# Questions for a Binding Site: A Nanobody against Archaeal Spt5

How do you hold a surface that is greasy in the middle and charged at the rim? That is the problem here. The target is archaeal transcription elongation factor Spt5, and the binder is a nanobody. The site offers prolines, isoleucines and a phenylalanine, which want nonpolar partners, but arginine, lysine and glutamate stand close by, and each asks for the opposite charge.

All effects on binding are judged in silico, from how a model rates the interface; structures and outcomes alike are computed, not measured.

Target, Spt5: MNELPGEGNIFAIRTTIGQEKAVAEIIERRVKGSKDIDIRAILVPETLNGYVFIEAGSLKDVLTAASGIPHVRGQVSGKVKLEDIEHFITVKSQVEMISAGDVVEVIRGPFKGERATILRVDTSKEEVVLELIESPNPIPIRVHADYVKLVERRGEEEEEEEEE

Starting nanobody: QVQLVESGGGLAQAGGSLRLSCAASGRTSSIEYVAWFRQPPGKEREFVAAGSLRSDSTYYADSVKGRFTISRDNAKNTVYLQMNSLKPEDTAVYYCAASDSELDVGGGENDYWGQGTQVTVSS

Predicted complex (target, then binder):
Amino acid sequence: MNELPGEGNIFAIRTTIGQEKAVAEIIERRVKGSKDIDIRAILVPETLNGYVFIEAGSLKDVLTAASGIPHVRGQVSGKVKLEDIEHFITVKSQVEMISAGDVVEVIRGPFKGERATILRVDTSKEEVVLELIESPNPIPIRVHADYVKLVERRGEEEEEEEEE
Amino acid sequence: QVQLVESGGGLAQAGGSLRLSCAASGRTSSIEYVAWFRQPPGKEREFVAAGSLRSDSTYYADSVKGRFTISRDNAKNTVYLQMNSLKPEDTAVYYCAASDSELDVGGGENDYWGQGTQVTVSS
């Protein structure tokens, strides 16, 4: 709870495919022009067409903000769990959070389930170079950053001890 | 540059064996890693096996562990893939790839690629 956004009230609005950003922009402008609408975040997923996700104080806030907007096709009943939409989050965030020396788990590809140490990060290509920890003479392997999940940051204890 | 030429493909029955060769020529002194990939019909190219030219390190895809073995003959600049206990799902075009620094097992952006050799496994 305290380490993640709280129990977010996340709601989904269906849109005409291809109009997701346009709908989101209109909602954003309405929220900036009103003090009575509790909209906290708007997410347009890159890998799921036809939806806009909205963090809000209540469903009423979402319905008010979306009222009368062209290309809104309805809303999905009930709250959406953050875990149900996490896989639509872009890989750019993950690449920015990974550094050389970090320990990761491979979550896609031929080495799924293996732990590895990051040797290099190429942010422009969204790729990492890693070595499998359990291999005694590991071969350096390049994979896309969305194939790995951070397990342990290197240097956190050293950084705290070295005094800035 | 470096040229890679695969050979040894062909038709095999399920349970049979084939040995593929990847012969390297040209400026081969900088190559450190060699890998085999395959492209099954109608599917994307996938990783099969990798080896270091400097050490005994090898990696295998789970689908081929225990059945395929990568080996090398450095005097001939040749890497081999011994394929035993073949299955119909091993049917694919097999490619040899080489790299001077790290292997790209997901994207196929390795420094050098061969033209491929067809392996067909009938039931």

Residues are numbered sequentially along each chain shown, not by an antibody scheme. In the starting model, binder residues Y33, F47, Y59, L103 and V105 cover the target's greasy centre, while E102 and D104 meet its arginines. This design is our first reference. A variant replaces it only if predicted to bind better; otherwise we go back to the reference.

## G51Y and Y59W

Hey, G51Y plus Y59W: good idea or bad idea for binding? Both positions are in CDR2. G51 only grazes the target's I139. Y59 does much more: its ring lies against F111, L132, S135, I139 and I141, and its side chain hydrogen-bonds to the backbone of I139.

Result: Bad idea; binding is predicted to drop, and by a wide margin. The reference stays. The model offers no pose reliable enough to show new contacts. Two bulky rings arrive together, so crowding is a fair inference, but we can't say which mutation does the harm.

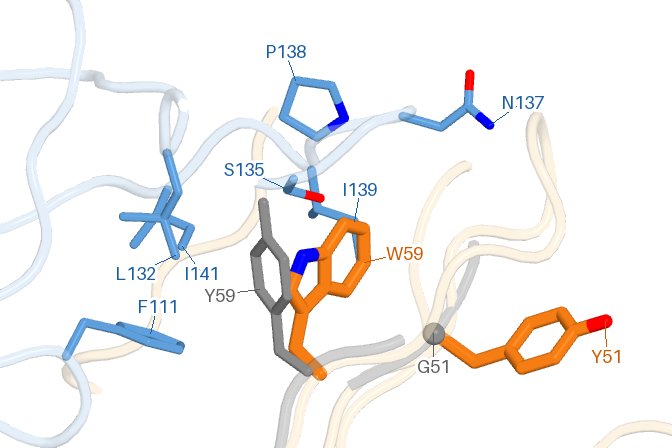
G51Y and Y59W laid onto the earlier design's pose, near target residues F111, I139 and I141; old side chains are gray, new ones orange and the target's residues blue. Dashes in these pictures mark polar contacts in a single prediction; the discussion ignores those that don't recur across predictions.

## E102W and E109L

Predict the outcome of E102W with E109L on complex formation with the target. Both are in CDR3. E102 forms salt bridges with the target's R120 and R142 and rests on V129 and P140. E109 sits uncomfortably near E127, a like charge, while its backbone hydrogen-bonds to R142.

Result: Complex formation is predicted to be strongly disfavoured, and the reference is kept. No trustworthy contacts can be read for W102 or L109. The likely reason is charge: tryptophan cannot replace a glutamate's salt bridges to two arginines. E109L changes at the same time, so the blame stays shared.

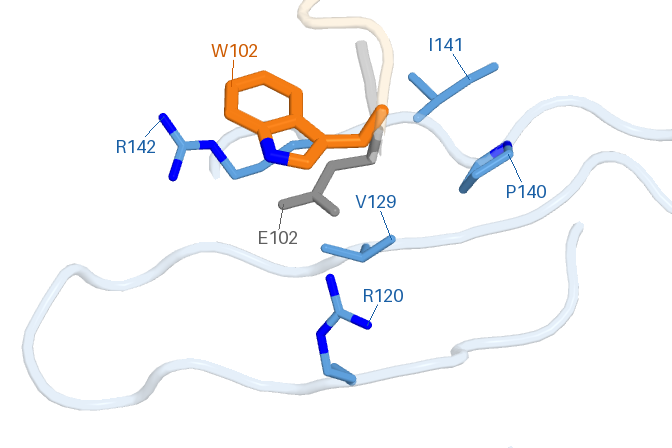
E102W beside target residues R120, V129, P140, I141 and R142.

## S57P and L103S

Would you please tell me where the S57P and L103S variant stands relative to the running best in terms of binding the target? In CDR2, the side chain of S57 hydrogen-bonds to the backbone of N137 and touches I139. In CDR3, L103 also meets I139, and its backbone pairs with the backbones of P140 and R142.

Result: Far behind the reference, the model predicts, so neither mutation is kept. The new contacts can't be read with confidence. Proline has no hydroxyl to replace serine's hydrogen bond, and serine is a polar stand-in for leucine beside an isoleucine. Either loss could matter; this variant doesn't separate them.

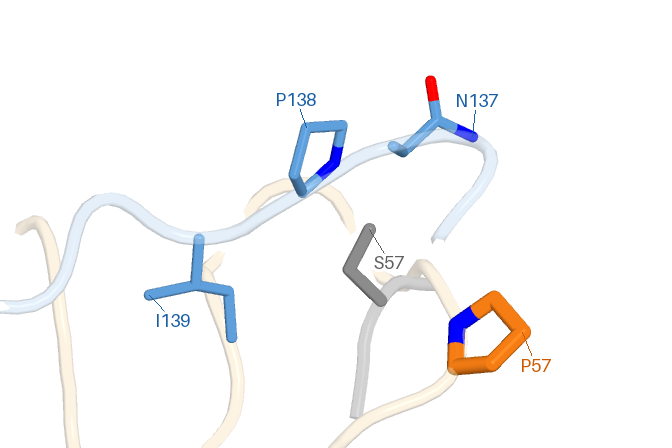
S57P laid onto the earlier design's pose, near target residues N137, P138 and I139.

## Y59F and V105I

I'm curious, and would appreciate your insight, about whether Y59F with V105I is predicted to leave the target bound more firmly than the running best does. We have met Y59, with its broad ring contacts and its side-chain hydrogen bond to I139's backbone. V105, in CDR3, nestles against P110, F111 and I141.

Result: No, far less firmly, by prediction. The reference is unchanged, and the variant's own contacts are too uncertain to describe. Phenylalanine keeps the ring but drops the hydroxyl, so the lost hydrogen bond is a plausible cause. V105I came along too, so that remains a suspicion.

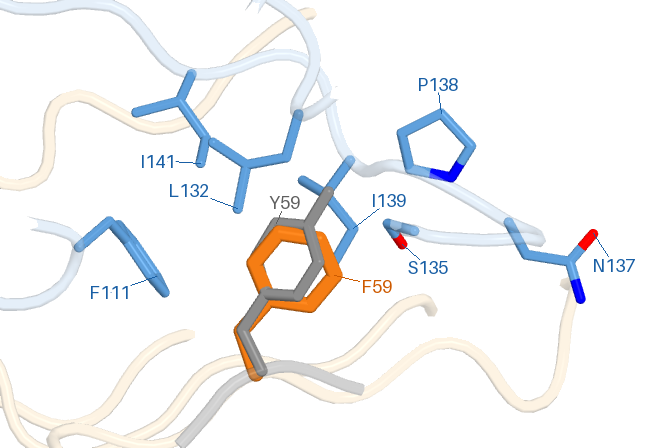
Y59F near target residues F111, L132, S135, I139 and I141.

## D104E and V105Y

Hey, D104E plus V105Y: good idea or bad idea for binding? These are CDR3 neighbours. D104 makes a salt bridge with the target's R142 but has E127, a like charge, close by. V105 fills its small nonpolar spot against P110, F111 and I141.

Result: Bad idea; a large drop in binding is predicted, and the reference stands. No dependable pose shows where E104 or Y105 would go. Tyrosine is much larger than valine and carries a polar hydroxyl, so a poor fit in that spot is a reasonable guess, though D104E may contribute.

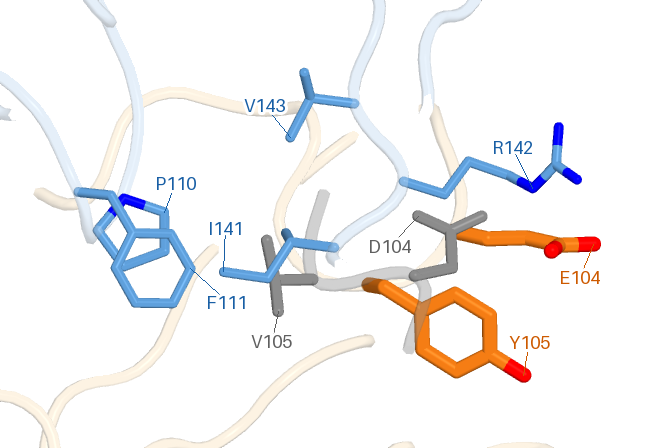
D104E and V105Y near target residues P110, F111, I141, R142 and V143.

## Y33D

Predict the outcome of Y33D on complex formation with the target. Y33 is in CDR1, and its aromatic ring covers I139 and P140.

Result: Complex formation is predicted to be disfavoured, plainly though not drastically, and Y33 stays. This time there is a pose to read. D33 still reaches I139 but loses P140. Nearby, E102 gives up its salt bridge with R142, though it gains contact with I141 and a backbone hydrogen bond to R142, and L103 loses its backbone pairing with P140. The likely reason is simple: a small, charged side chain is a poor substitute for an aromatic ring on a nonpolar surface.

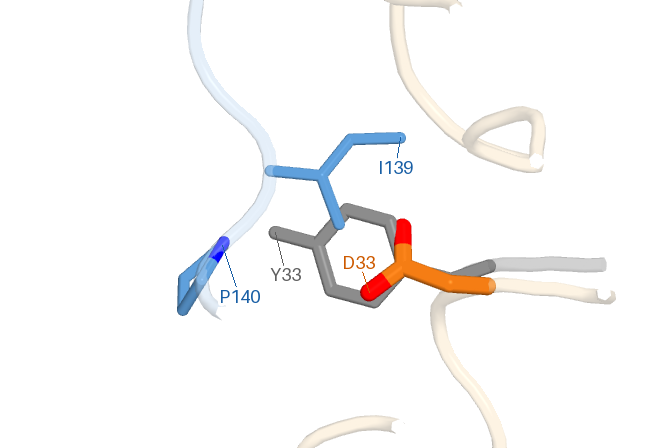
Y33D near target residues I139 and P140.

## G51P and L103V

Would you please tell me where the G51P and L103V variant stands relative to the running best in terms of binding the target? G51 lightly brushes I139. L103 touches I139 as well, and its backbone pairs with P140 and R142.

Result: A long way behind the reference, according to the prediction, so both mutations are dropped. The contacts can't be trusted enough to list. L103V is a mild change, nonpolar for nonpolar, while proline stiffens the backbone wherever it goes. That makes G51P a suspect, but nothing here isolates it.

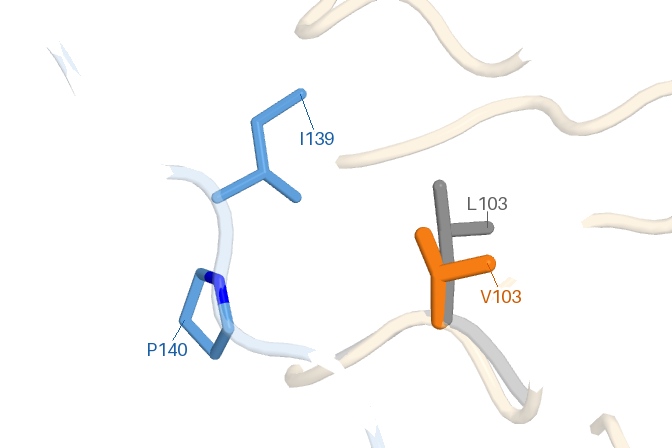
L103V near target residues I139 and P140.

## Y59W

I'm curious, and would appreciate your insight, about whether Y59W is predicted to leave the target bound more firmly than the running best does. We asked about this mutation earlier with G51Y beside it; now it stands alone. At stake are the ring's contacts with F111, L132, S135, I139 and I141, and the side-chain hydrogen bond to I139's backbone.

Result: No, much less firmly, the model predicts, and Y59 remains. There is again no reliable pose, but the single mutation is enough for a large predicted loss. Tryptophan is bigger than tyrosine and lacks its hydroxyl. Y59F lacked that hydroxyl too, so both results fit the idea that tyrosine's hydroxyl matters here.

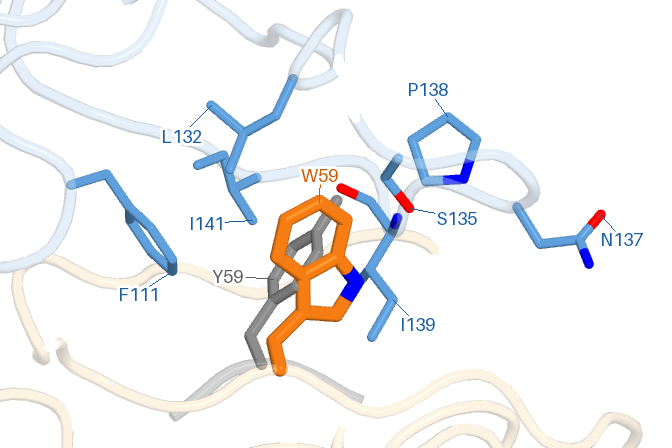
Y59W near target residues F111, L132, S135, I139 and I141.

## E102A and L103W

Hey, E102A plus L103W: good idea or bad idea for binding? E102 holds R120 and R142 through salt bridges and touches V129 and P140. L103, next door, meets I139 and pairs backbone to backbone with P140 and R142.

Result: Bad idea; binding is predicted to fall heavily, and the reference holds. The model can't place the new residues with confidence. Alanine removes the negative charge facing two arginines, a likely cost, while L103W adds bulk next door. The two effects can't be told apart.

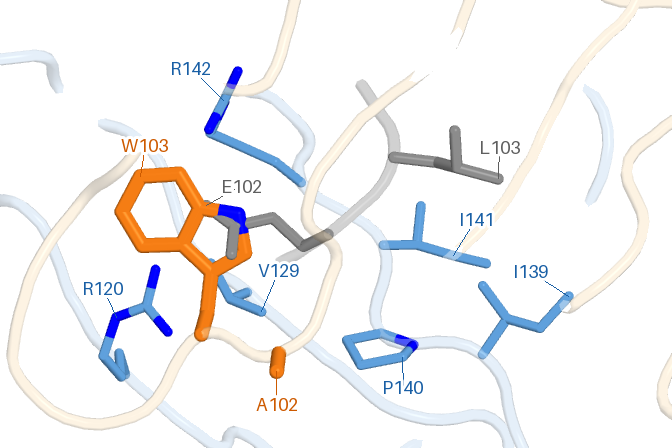
E102A and L103W laid onto the earlier design's pose, near target residues R120, V129, I139, P140 and R142.

## L103I and V105I

Predict the outcome of L103I with V105I on complex formation with the target. L103 touches I139 and pairs through its backbone with P140 and R142. V105 sits against P110, F111 and I141.

Result: Complex formation is predicted to be favoured, a plain improvement, and this variant becomes the new reference. I103 keeps the backbone pairing but no longer shows its contact with I139. I105 keeps all its old neighbours, adds V143 and gains a backbone pairing with R142. E109 now reaches K125. The extra carbon at 105 probably helps cover the greasy patch, though the two mutations share the credit. V105I also appeared beside Y59F, in a variant that fell far behind, so its value may depend on its company.

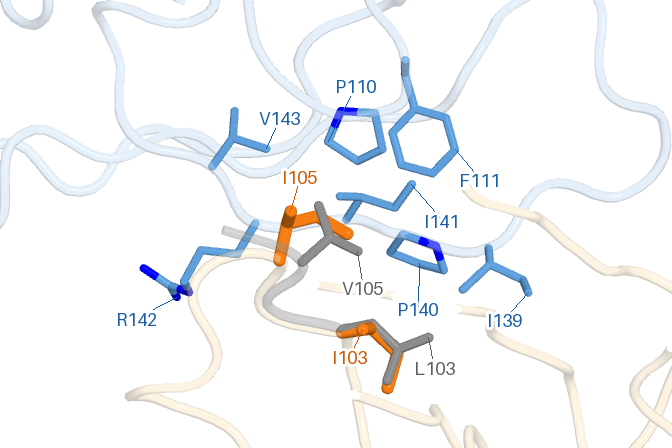
L103I and V105I near target residues P110, F111, I139, I141, R142 and V143.

## D104E

Would you please tell me where the D104E variant stands relative to the running best in terms of binding the target? In the new reference, D104 leans on R142 and sits close to the like charge of E127.

Result: Behind the reference, by a plain margin, in the model's prediction, so D104 is retained. E104 still touches R142. The visible change is at E109, which gains a backbone hydrogen bond to R142 but loses its packing there and its salt bridge with K125. Losing that pair of opposite charges may be part of the cost.

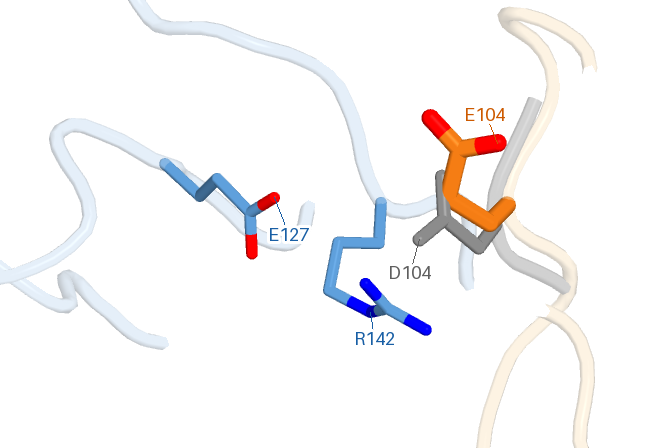
D104E near target residues E127 and R142.

## S57G

I'm curious, and would appreciate your insight, about whether S57G is predicted to leave the target bound more firmly than the running best does. S57's side chain hydrogen-bonds to the backbones of P136 and N137 and touches I139. Glycine has no side chain to do any of that.

Result: Yes, more firmly, by a plain predicted margin, and S57G joins the reference. G57 merely skims N137 and I139. The gains are elsewhere: Y59's side chain now also hydrogen-bonds to the backbone of L132, and framework residue K65 forms a salt bridge with E114. Perhaps these outweigh what serine gave up.

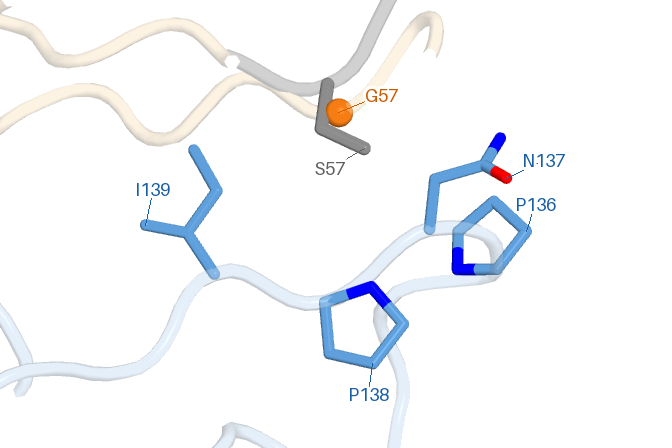
S57G near target residues P136, N137, P138 and I139.

## E102V and I103L

Hey, E102V plus I103L: good idea or bad idea for binding? E102 still bridges R120 and R142 and rests on V129 and P140. I103 contributes its backbone pairing with P140 and R142.

Result: Bad idea; binding is predicted to drop, clearly but not drastically, and the reference stays. V102 keeps contact with V129, P140 and R142 and even adds I141, while L103 keeps the backbone pairing. But E102's salt bridges are gone, along with the K65–E114 bridge and D104's contact with R142. Lost charge pairing is the likeliest reason, with I103L's share unknown.

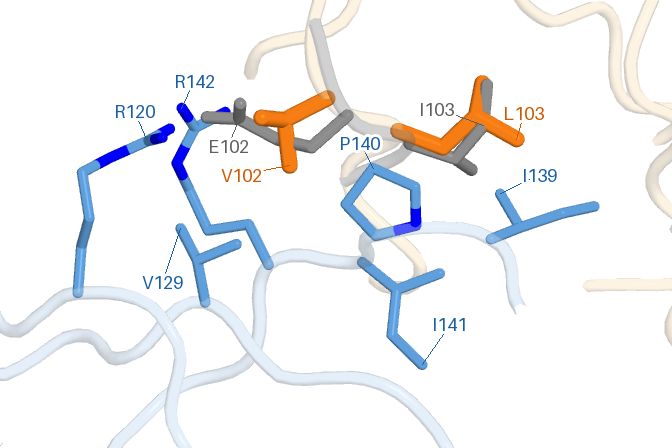
E102V and I103L near target residues R120, V129, I139, I141 and R142.

## E109R

Predict the outcome of E109R on complex formation with the target. E109 has a salt bridge with K125, but E127, a like charge, is also near.

Result: Predicted to leave complex formation about unaffected, so the reference keeps E109. R109 turns the pattern around: it bridges E127 and now sits near the like charges of K125 and R142. One attraction is probably traded for another, with some repulsion either way.

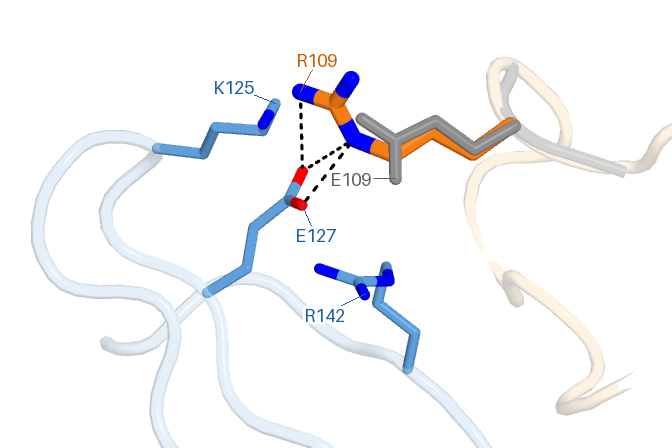
E109R near target residues K125, E127 and R142.

## S55T

Would you please tell me where the S55T variant stands relative to the running best in terms of binding the target? S55, in CDR2, rests against N137.

Result: About level with the reference, the model predicts, and S55 is kept. T55 touches the same N137. The added methyl group finds no new partner, which fits the flat outcome.

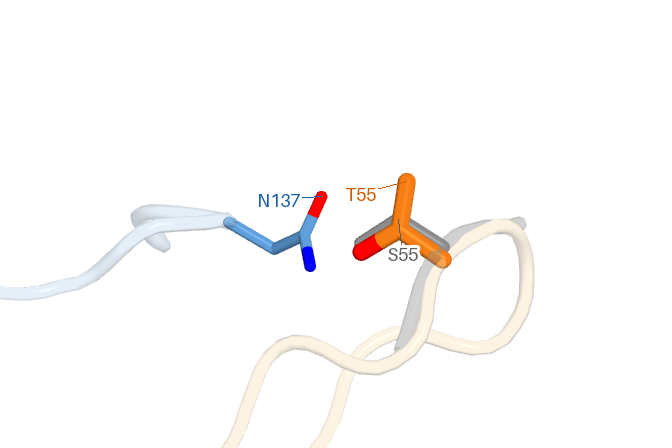
S55T near target residue N137.

## D56Q and D104E

I'm curious, and would appreciate your insight, about whether D56Q with D104E is predicted to leave the target bound more firmly than the running best does. D56 scarcely meets N137. D104 touches R142 with E127 close by.

Result: No, less firmly, by a plain predicted margin, and neither mutation is adopted. Q56 and E104 keep the contacts of the residues they replace. E109 gains a backbone hydrogen bond to R142, but the K65–E114 salt bridge disappears, a possible cost. D104E alone also fell behind, though D56Q could still contribute here.

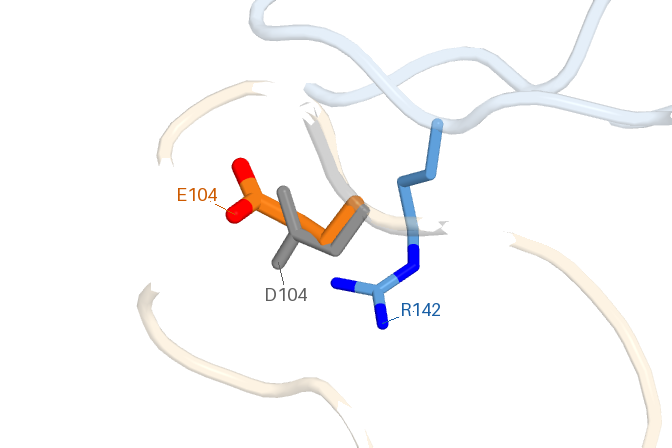
D104E near target residue R142.

## The design that leads

The best design is the S57G variant, which also carries L103I and V105I. It is predicted to bind far better than the starting nanobody, with only moderate confidence in the modelled interface.

Final nanobody: QVQLVESGGGLAQAGGSLRLSCAASGRTSSIEYVAWFRQPPGKEREFVAAGSLRSDGTYYADSVKGRFTISRDNAKNTVYLQMNSLKPEDTAVYYCAASDSEIDIGGGENDYWGQGTQVTVSS

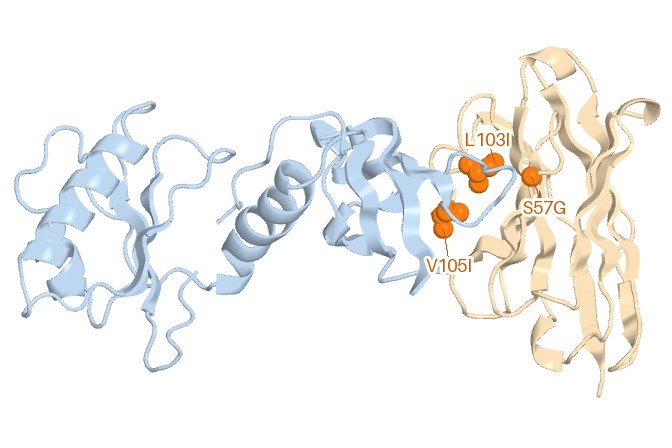
The whole final complex, with the target pale blue, the binder pale orange and the side chains that differ from the start shown as orange spheres.

## What this target wants from a binder

For the greasy centre, the predictions favour aromatic rings at 33 and 59. Position 59 wants tyrosine itself: tryptophan alone costs a great deal, and phenylalanine fell far behind in company. Keep acid away from 33. At 105, a compact nonpolar side chain suits P110, F111 and I141; isoleucine did well beside I103, while tyrosine did badly alongside D104E. At 103, isoleucine has the best support, but always alongside other changes.

For the charged rim, the predictions favour glutamate at 102, facing R120 and R142. Every uncharged replacement lost ground, though never as a lone mutation. Aspartate at 104 is preferred to glutamate, even though the charge is the same. At 109, either charge is tolerated, because target residues of both signs are near.

In CDR2, glycine at 57 beats serine in the predictions, and proline did badly there alongside L103S. Position 55 accepts serine or threonine equally. Replacing G51 has no support, though it was never tested alone. Above all, the predictions favour keeping tyrosine at 59 and the negative charge at 102.